Researcher: The target is a NifU-like nitrogen fixation protein from the Parcubacteria group, possibly one domain of it: MDEKLKYMPKDTLQTKIERFFREFIKPQIQLDGGDIHLVGIEPNEEGGYAVKVALDGACVGCSLSSITLHMGVEARLRQMFPEVRSVEVV

The starting binder is a nanobody: EVQLVESGGGLVQPGGSLTLSCAASGFTFSSSAMAWYRQAPGKKRELVAGITDAGTAAYMDSVKGRFTISRDNAKNSVYLQMNSLRAEDTAVYYCATLRFPDDLSSIFPTADLWGQGTLVTVSS

Predicted starting complex, target first:
Amino acid sequence: MDEKLKYMPKDTLQTKIERFFREFIKPQIQLDGGDIHLVGIEPNEEGGYAVKVALDGACVGCSLSSITLHMGVEARLRQMFPEVRSVEVV
Amino acid sequence: EVQLVESGGGLVQPGGSLTLSCAASGFTFSSSAMAWYRQAPGKKRELVAGITDAGTAAYMDSVKGRFTISRDNAKNSVYLQMNSLRAEDTAVYYCATLRFPDDLSSIFPTADLWGQGTLVTVSS
């Protein structure tokens, strides 16, 4: 029953995603010389949330392929946080 | 009894187009991320394109702008539209499911199940 599901409050969801980025995502991205930051979380028109990220460039070695972003970061976030629909670069 | 069956391979001239299909069964297709890999003679198998369960597509740089991955959850199928084909695209193309580690040892998925492959030959 969909109405029995408890949605995580947006501020709590953002805090958990920030921790996940800091502890798991960023170290693996930084091994390849890039960096990624959580900017915010916005409602997705298809339901759920769009997680907005920034690819911060140290000018040296900063790289993030679409495979890494979508098949790595986005897919893993969706697995860990069912409220996440998409990851978008701002 | 998970099955992935590729089709649509063949011989095509440079600059031509081809559509690969992958029919899936035996798992919850709409919840699975899917990918196309390819293996050229004497080369290692490489990831070409992936698509999330939400339908977000991603591509290796060498095919970006020429290839389009898509899915149809009603038909349990994933597709690869290949345009502007080049000789270096000649390979056996494989459909695969993607699986994430149960723990946090990696944020990246690995291929779990493979189809048998379909041969694409780009030759004048």
């Amino acid at each position: 029953m969909d109405e029995k599901l408890k949605y995580m409050p947006k501020d709590t969801l953002q805090t958990k995603i920030e921790r996940f980025f800091r502890e798991f995502i960023k170290p693996q991205i930084q091994l390849d010389g890039g960096d990624i930051h959580l900017v915010g979380i916005e409602p997705n028109e298809e339901g759920g949330y769009a997680v907005k990220v920034a690819l911060d460039g140290a000018c040296v070695g900063c790289s993030l392929s679409s495979i890494t972003l979508h098949m790595g970061v986005e897919a893993r976030l969706r697995q860990m946080f069912p409220e996440v629909r998409s990851v978008e670069v701002v | 009894e998970v099955q992935l069956v590729e089709s649509g391979g063949g011989l095509v001239q440079p600059g031509g187009s081809l559509t690969l299909s992958c029919a899936a069964s035996g798992f919850t297709f709409s919840s699975s991320a899917m990918a196309w890999y390819r293996q050229a003679p004497g080369k290692k198998r490489e990831l070409v394109a992936g698509i999330t369960d939400a339908g977000t597509a991603a591509y290796m740089d060498s095919v970006k702008g020429r290839f389009t991955i898509s899915r149809d959850n009603a038909k349990n199928s994933v597709y690869l539209q290949m345009n502007s084909l080049r000789a270096e695209d000649t390979a056996v193309y494989y459909c695969a499911t993607l699986r994430f580690p149960d723990d946090l040892s990696s944020i990246f998925p690995t291929a779990d199940l493979w189809g048998q492959g379909t041969l694409v030959t780009v030759s004048s």

Numbering is sequential along each chain, without an antibody scheme. How does it sit?

Modeller: Its CDR2 loop lies against target S66, I67, H70, M71, E74 and R78. CDR3 covers the helical surface around target G72 and R76, reaching F20, F24 and Q28. These structures are predictions, and every binding outcome is computed from them rather than measured.

Researcher: The start is our reference until a trial beats it. Binder A33 grazes target M71, and T52 grazes target H70, M71 and E74. Would you expect A33V+T52K to loosen the hold?

Modeller: Yes, the predicted hold loosens. No reliable pose emerges, so crowding by the long, charged lysine is only a guess.

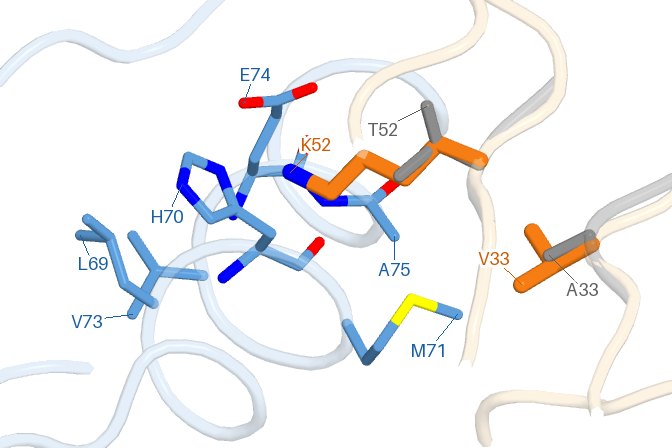
A33V+T52K overlaid on the earlier pose near target H70, M71 and E74, with old side chains gray, new ones orange and target residues blue. Dashes in these pictures mark polar contacts in a single prediction; the text follows the consensus of the predictions, so the two can differ.

Researcher: Binder D53 forms a salt bridge with target R78, and F100 rests against target A75, R76 and Q79. Does D53P+F100D improve or worsen binding?

Modeller: It worsens predicted binding and leaves the placement uncertain. Losing either the bridging charge or the aromatic ring could be responsible.

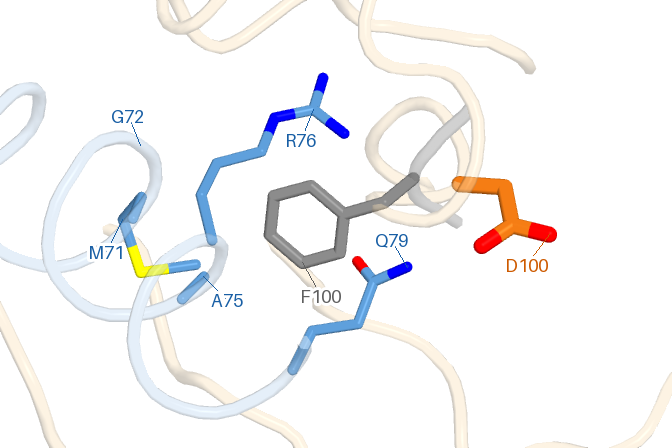
F100D near target A75, R76 and Q79.

Researcher: Binder A54 only brushes target R78, as S105 does target Q28. Say we introduce A54G+S105Y. Gain, loss or no real change?

Modeller: A predicted gain, making this the reference. Y105 nestles against target F20, F24 and M80, with a backbone hydrogen bond to Q28. Binder S106 replaces D103 in bonding to target R76. The ring plausibly covers a hydrophobic patch, though neither swap is tested alone.

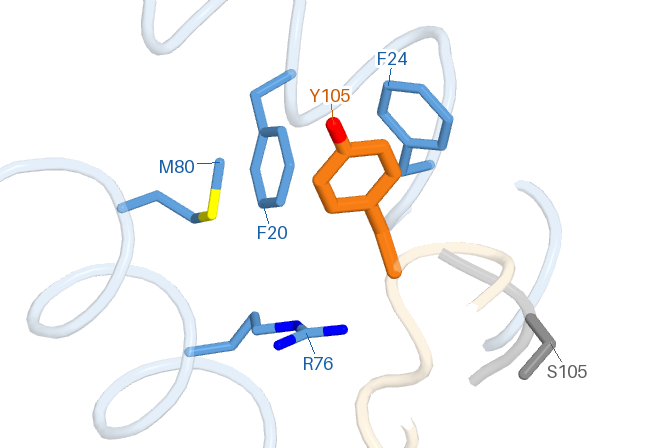
S105Y near target F20, F24, R76 and M80, with the old binder overlaid on the new pose.

Researcher: Binder Y105 occupies that patch, while A57 skims target H70. Would A57Q+Y105K be a step backward?

Modeller: Yes, predicted binding falls sharply. K105 merely grazes target Q28, Q57 adds little, and the bridge to target R78 disappears. Lysine probably cannot replace a ring on that oily surface.

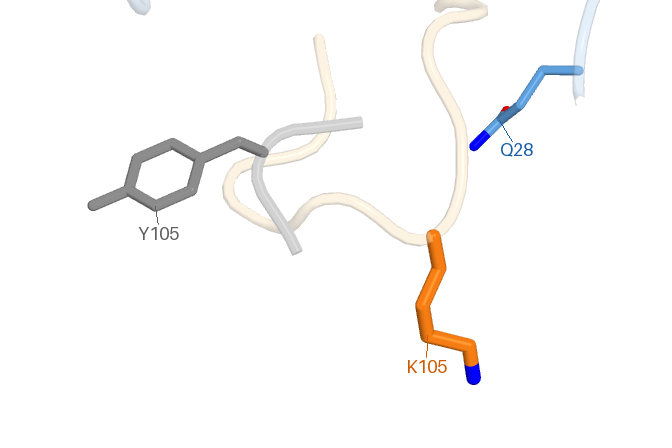
Y105K near target Q28, with the old binder overlaid on the new pose.

Researcher: Binder I51 hardly meets target M71, and F100 now lies against target G72, A75 and R76. Would I51F+F100L loosen the hold?

Modeller: No, the modelled hold is about the same, so the reference stays. F51 remains marginal, while L100 keeps target A75 and R76, suggesting that a nonaromatic hydrophobe can serve here.

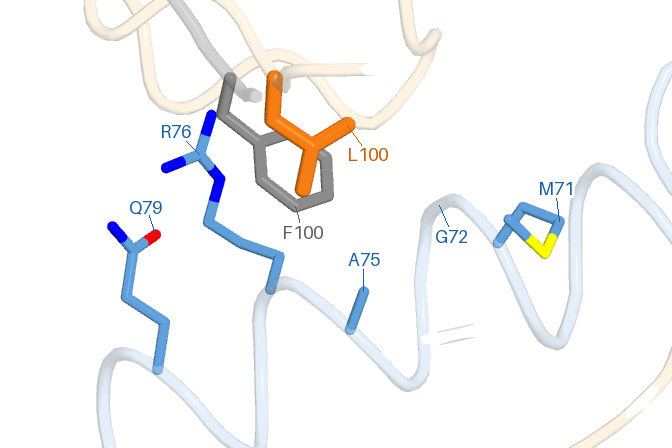
F100L near target G72, A75 and R76.

Researcher: Binder S106 has a backbone hydrogen bond to target R76. I107 has one to target Q28 and presses against Q28, I29 and G72. Does S106A+I107V help or hurt?

Modeller: It hurts predicted binding greatly. Both bonds go, V107 trades target I29 for I25, and binder Y105 loses target F20 and M80. These small truncations may unseat the loop.

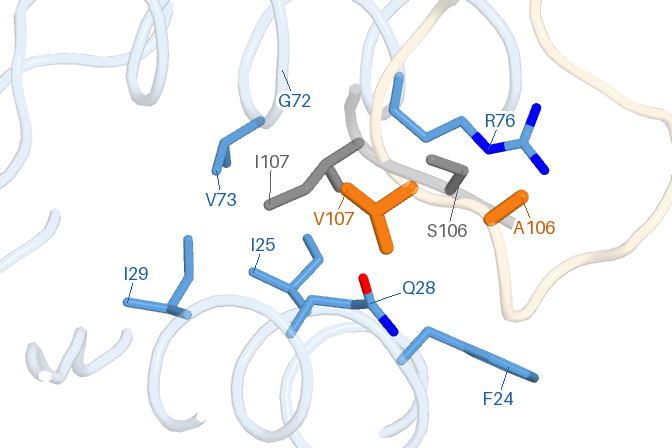
S106A+I107V near target I25, Q28, I29 and R76.

Researcher: Binder T56 contacts target H70 and hydrogen-bonds to E74, while F108 leans on target Q28. With T56H+F108L, gain, loss or no change?

Modeller: A large predicted loss, with no dependable pose. Histidine may not fit threonine's place, or the ring at 108 may matter.

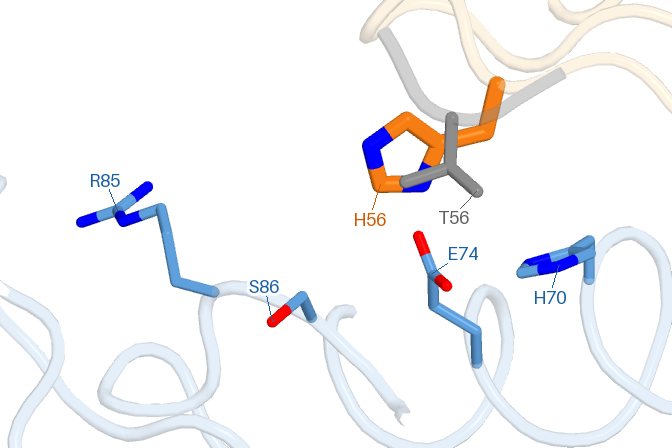
T56H near target H70 and E74.

Researcher: Binder A57 skims target H70, and L104 now only brushes target F24 and Q28. Would A57P+L104G set us back?

Modeller: No, it is a predicted step forward and becomes the reference. Both new residues make little contact, but binder D103 gains a salt bridge to target R76, M60 meets target I67, and I107 reaches target V73, although Y105 loses target M80. Glycine may let CDR3 settle, while proline may stiffen CDR2.

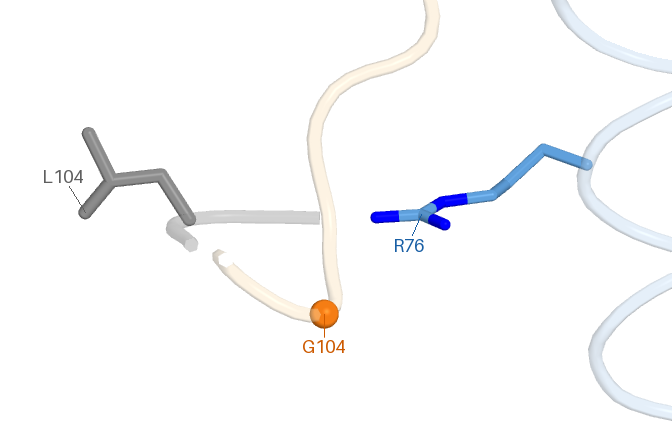
L104G near target R76, with the old binder overlaid on the new pose.

Researcher: Binder G54 grazes target R78, and F100 still covers target G72, A75 and R76. Would you expect G54V+F100V to weaken the grip?

Modeller: No, the computed grip is much the same, and the reference stands. V100 keeps target G72 and R76. V54 reaches target R85, but binder T56 loses target E74, so the changes may cancel.

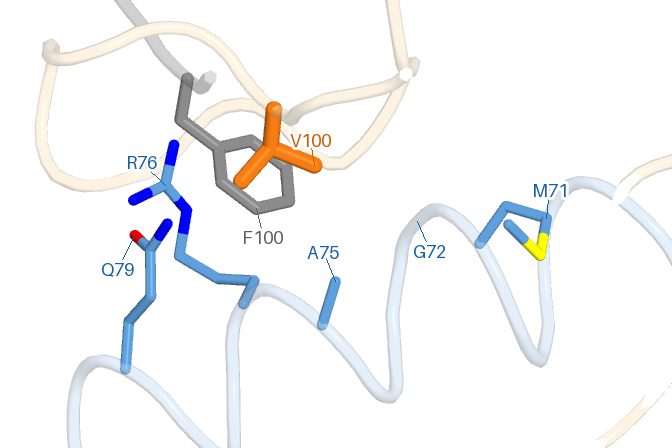
F100V near target G72, A75 and R76.

Researcher: Binder G104 lightly touches target F20, R76 and M80. Y105 rests on target F24 and bonds to Q28. Is binding better or worse with G104L+Y105S?

Modeller: Worse, by prediction. L104 meets target F20 and F24, and S105 keeps the backbone bond, but binder D103 and S106 lose their links to target R76. The loop seems to prefer its bulk at 105.

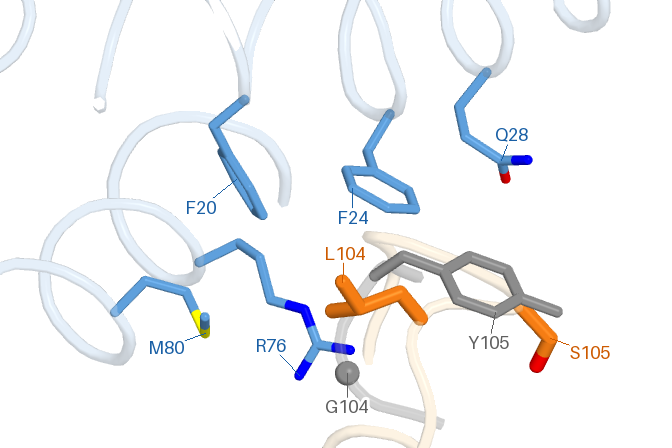
G104L+Y105S near target F20, F24, Q28 and R76.

Researcher: Binder Y59 has a backbone hydrogen bond to target S66, and L98 skims target M71. Say we make Y59A+L98I. Gain, loss or neither?

Modeller: No real change is predicted, so neither swap is kept. I98 sits closer against target M71, while binder A58 loses that contact. A59 retains the backbone bond, which presumably needs no ring.

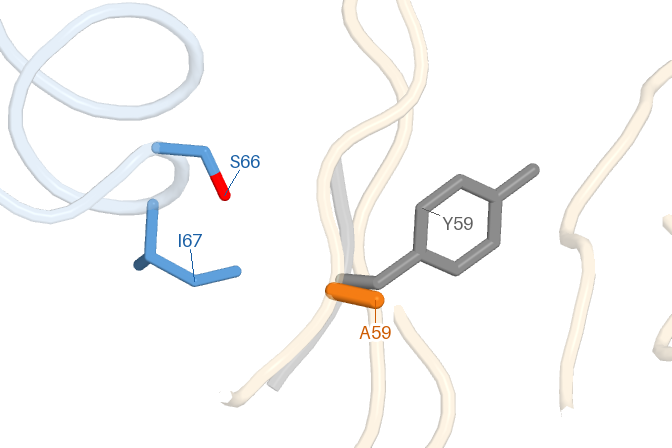
Y59A near target S66 and I67.

Researcher: Binder Y105 contacts target F24, I107 contacts target Q28, I29, G72, V73 and R76, and both bond to Q28. Would Y105Q+I107T be a step backward?

Modeller: Yes, a large one in the predictions. Q105 makes only glancing contacts, T107 sits against target I25 and Q28, and the bridge to target R76 goes. Polar replacements probably suit these largely hydrophobic sites poorly.

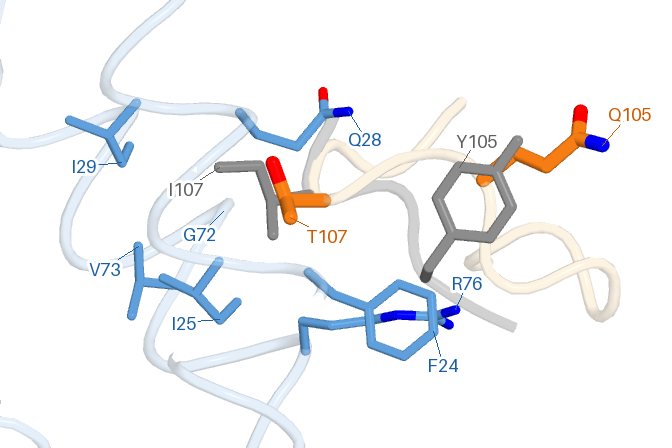
Y105Q+I107T near target F24, I25, Q28 and I29.

Researcher: Binder A33 grazes target M71, and D103 makes that bridge to target R76. Would A33V+D103G loosen the hold?

Modeller: No, the predicted hold tightens, giving a new reference. V33 brushes target M71 and A75, G103 has no lasting contact, and binder Y105 regains target M80. With the bridge gone, the contacts do not readily explain the gain, though extra loop freedom might.

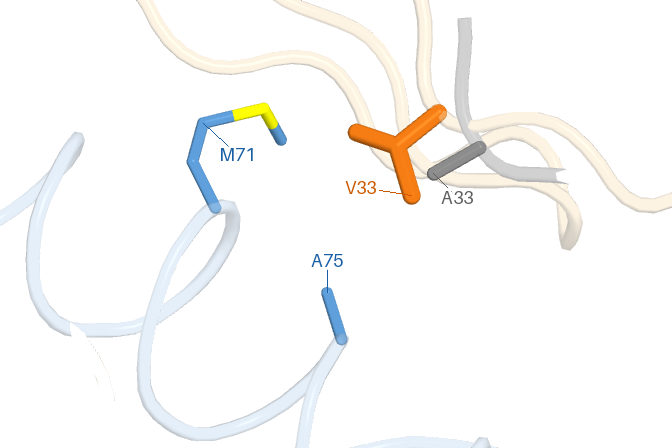
A33V near target M71 and A75.

Researcher: Binder F100 lies against target G72, A75 and R76, and S106 bonds to that arginine. Does F100E+S106Q improve or worsen binding?

Modeller: It worsens predicted binding severely, leaving no trustworthy pose. Both trials with an acid at 100 lose, while those with leucine or valine hold level. That suggests a need for hydrophobic packing despite the nearby arginine, though each includes another swap.

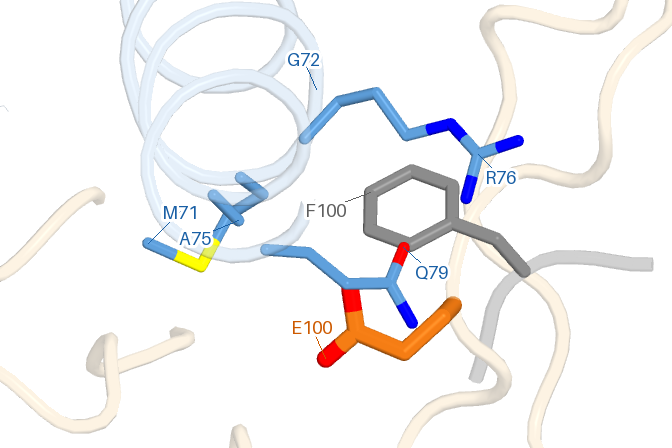
F100E overlaid on the earlier pose near target G72, A75 and R76.

Researcher: Binder S106 retains that bond, and I107 sits against target Q28, I29, G72 and R76. Suppose we introduce S106E+I107L. Gain, loss or no change?

Modeller: A large computed loss. L107 keeps similar packing, but E106 loses the bond to target R76, and binder Y105 leaves target F20 and M80. Serine's small polar side chain may help shape the loop, though isoleucine's branching could matter too.

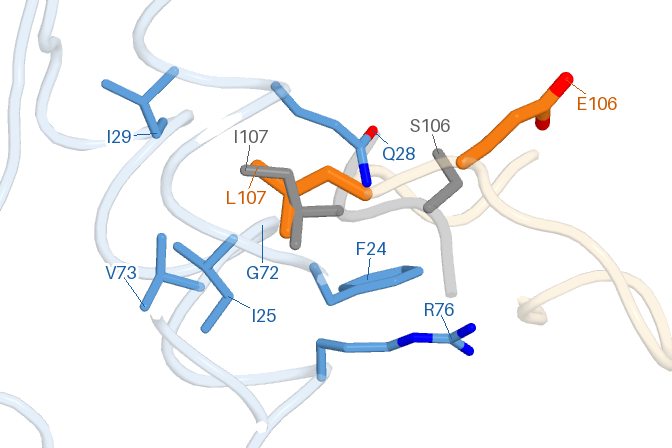
S106E+I107L near target Q28, I29, V73 and R76.

Researcher: Binder V33 brushes target M71 and A75, and G104 now has a backbone hydrogen bond to target R76. Would V33A+G104L be a setback?

Modeller: Yes, predicted binding worsens. A33 only grazes target M71, and L104 finds no stable contact. Leucine may hinder a turn that glycine allows, though the smaller residue at 33 could contribute.

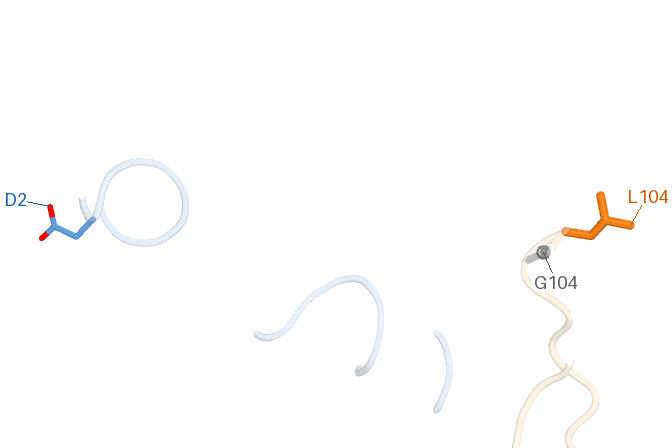
G104L near target D2.

Researcher: Which design is best overall?

Modeller: The one carrying A33V+A54G+A57P+D103G+L104G+S105Y. It is predicted to bind far better than the start, with a confidently modelled interface: EVQLVESGGGLVQPGGSLTLSCAASGFTFSSSVMAWYRQAPGKKRELVAGITDGGTPAYMDSVKGRFTISRDNAKNSVYLQMNSLRAEDTAVYYCATLRFPDGGYSIFPTADLWGQGTLVTVSS

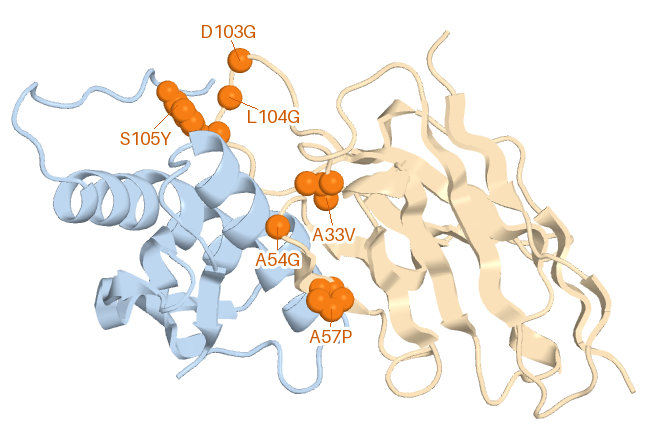
The final complex, with the target pale blue, the binder pale orange and side chains that differ from the start as orange spheres.

Researcher: What does this target want from a binder?

Modeller: The predictions favor an aromatic ring at binder 105 against target F20, F24 and M80, serine at 106 with its backbone bond to target R76, and isoleucine at 107 against target Q28, I29 and G72. Glycines at binder 103 and 104 appear to help seat this segment. Position 100 suits a hydrophobe, whether phenylalanine, leucine or valine. In CDR2, the favored design keeps T56 bonded to target E74 and D53 paired with target R78.

Because the swaps come in pairs, these individual preferences are inferences. The predictions argue against lysine at binder 52, leucine at 104, nonaromatic polar residues at 105, and even conservative changes to the 106 and 107 pair. They also disfavor acids at 100 or 106, however inviting the positive charge of target R76 looks.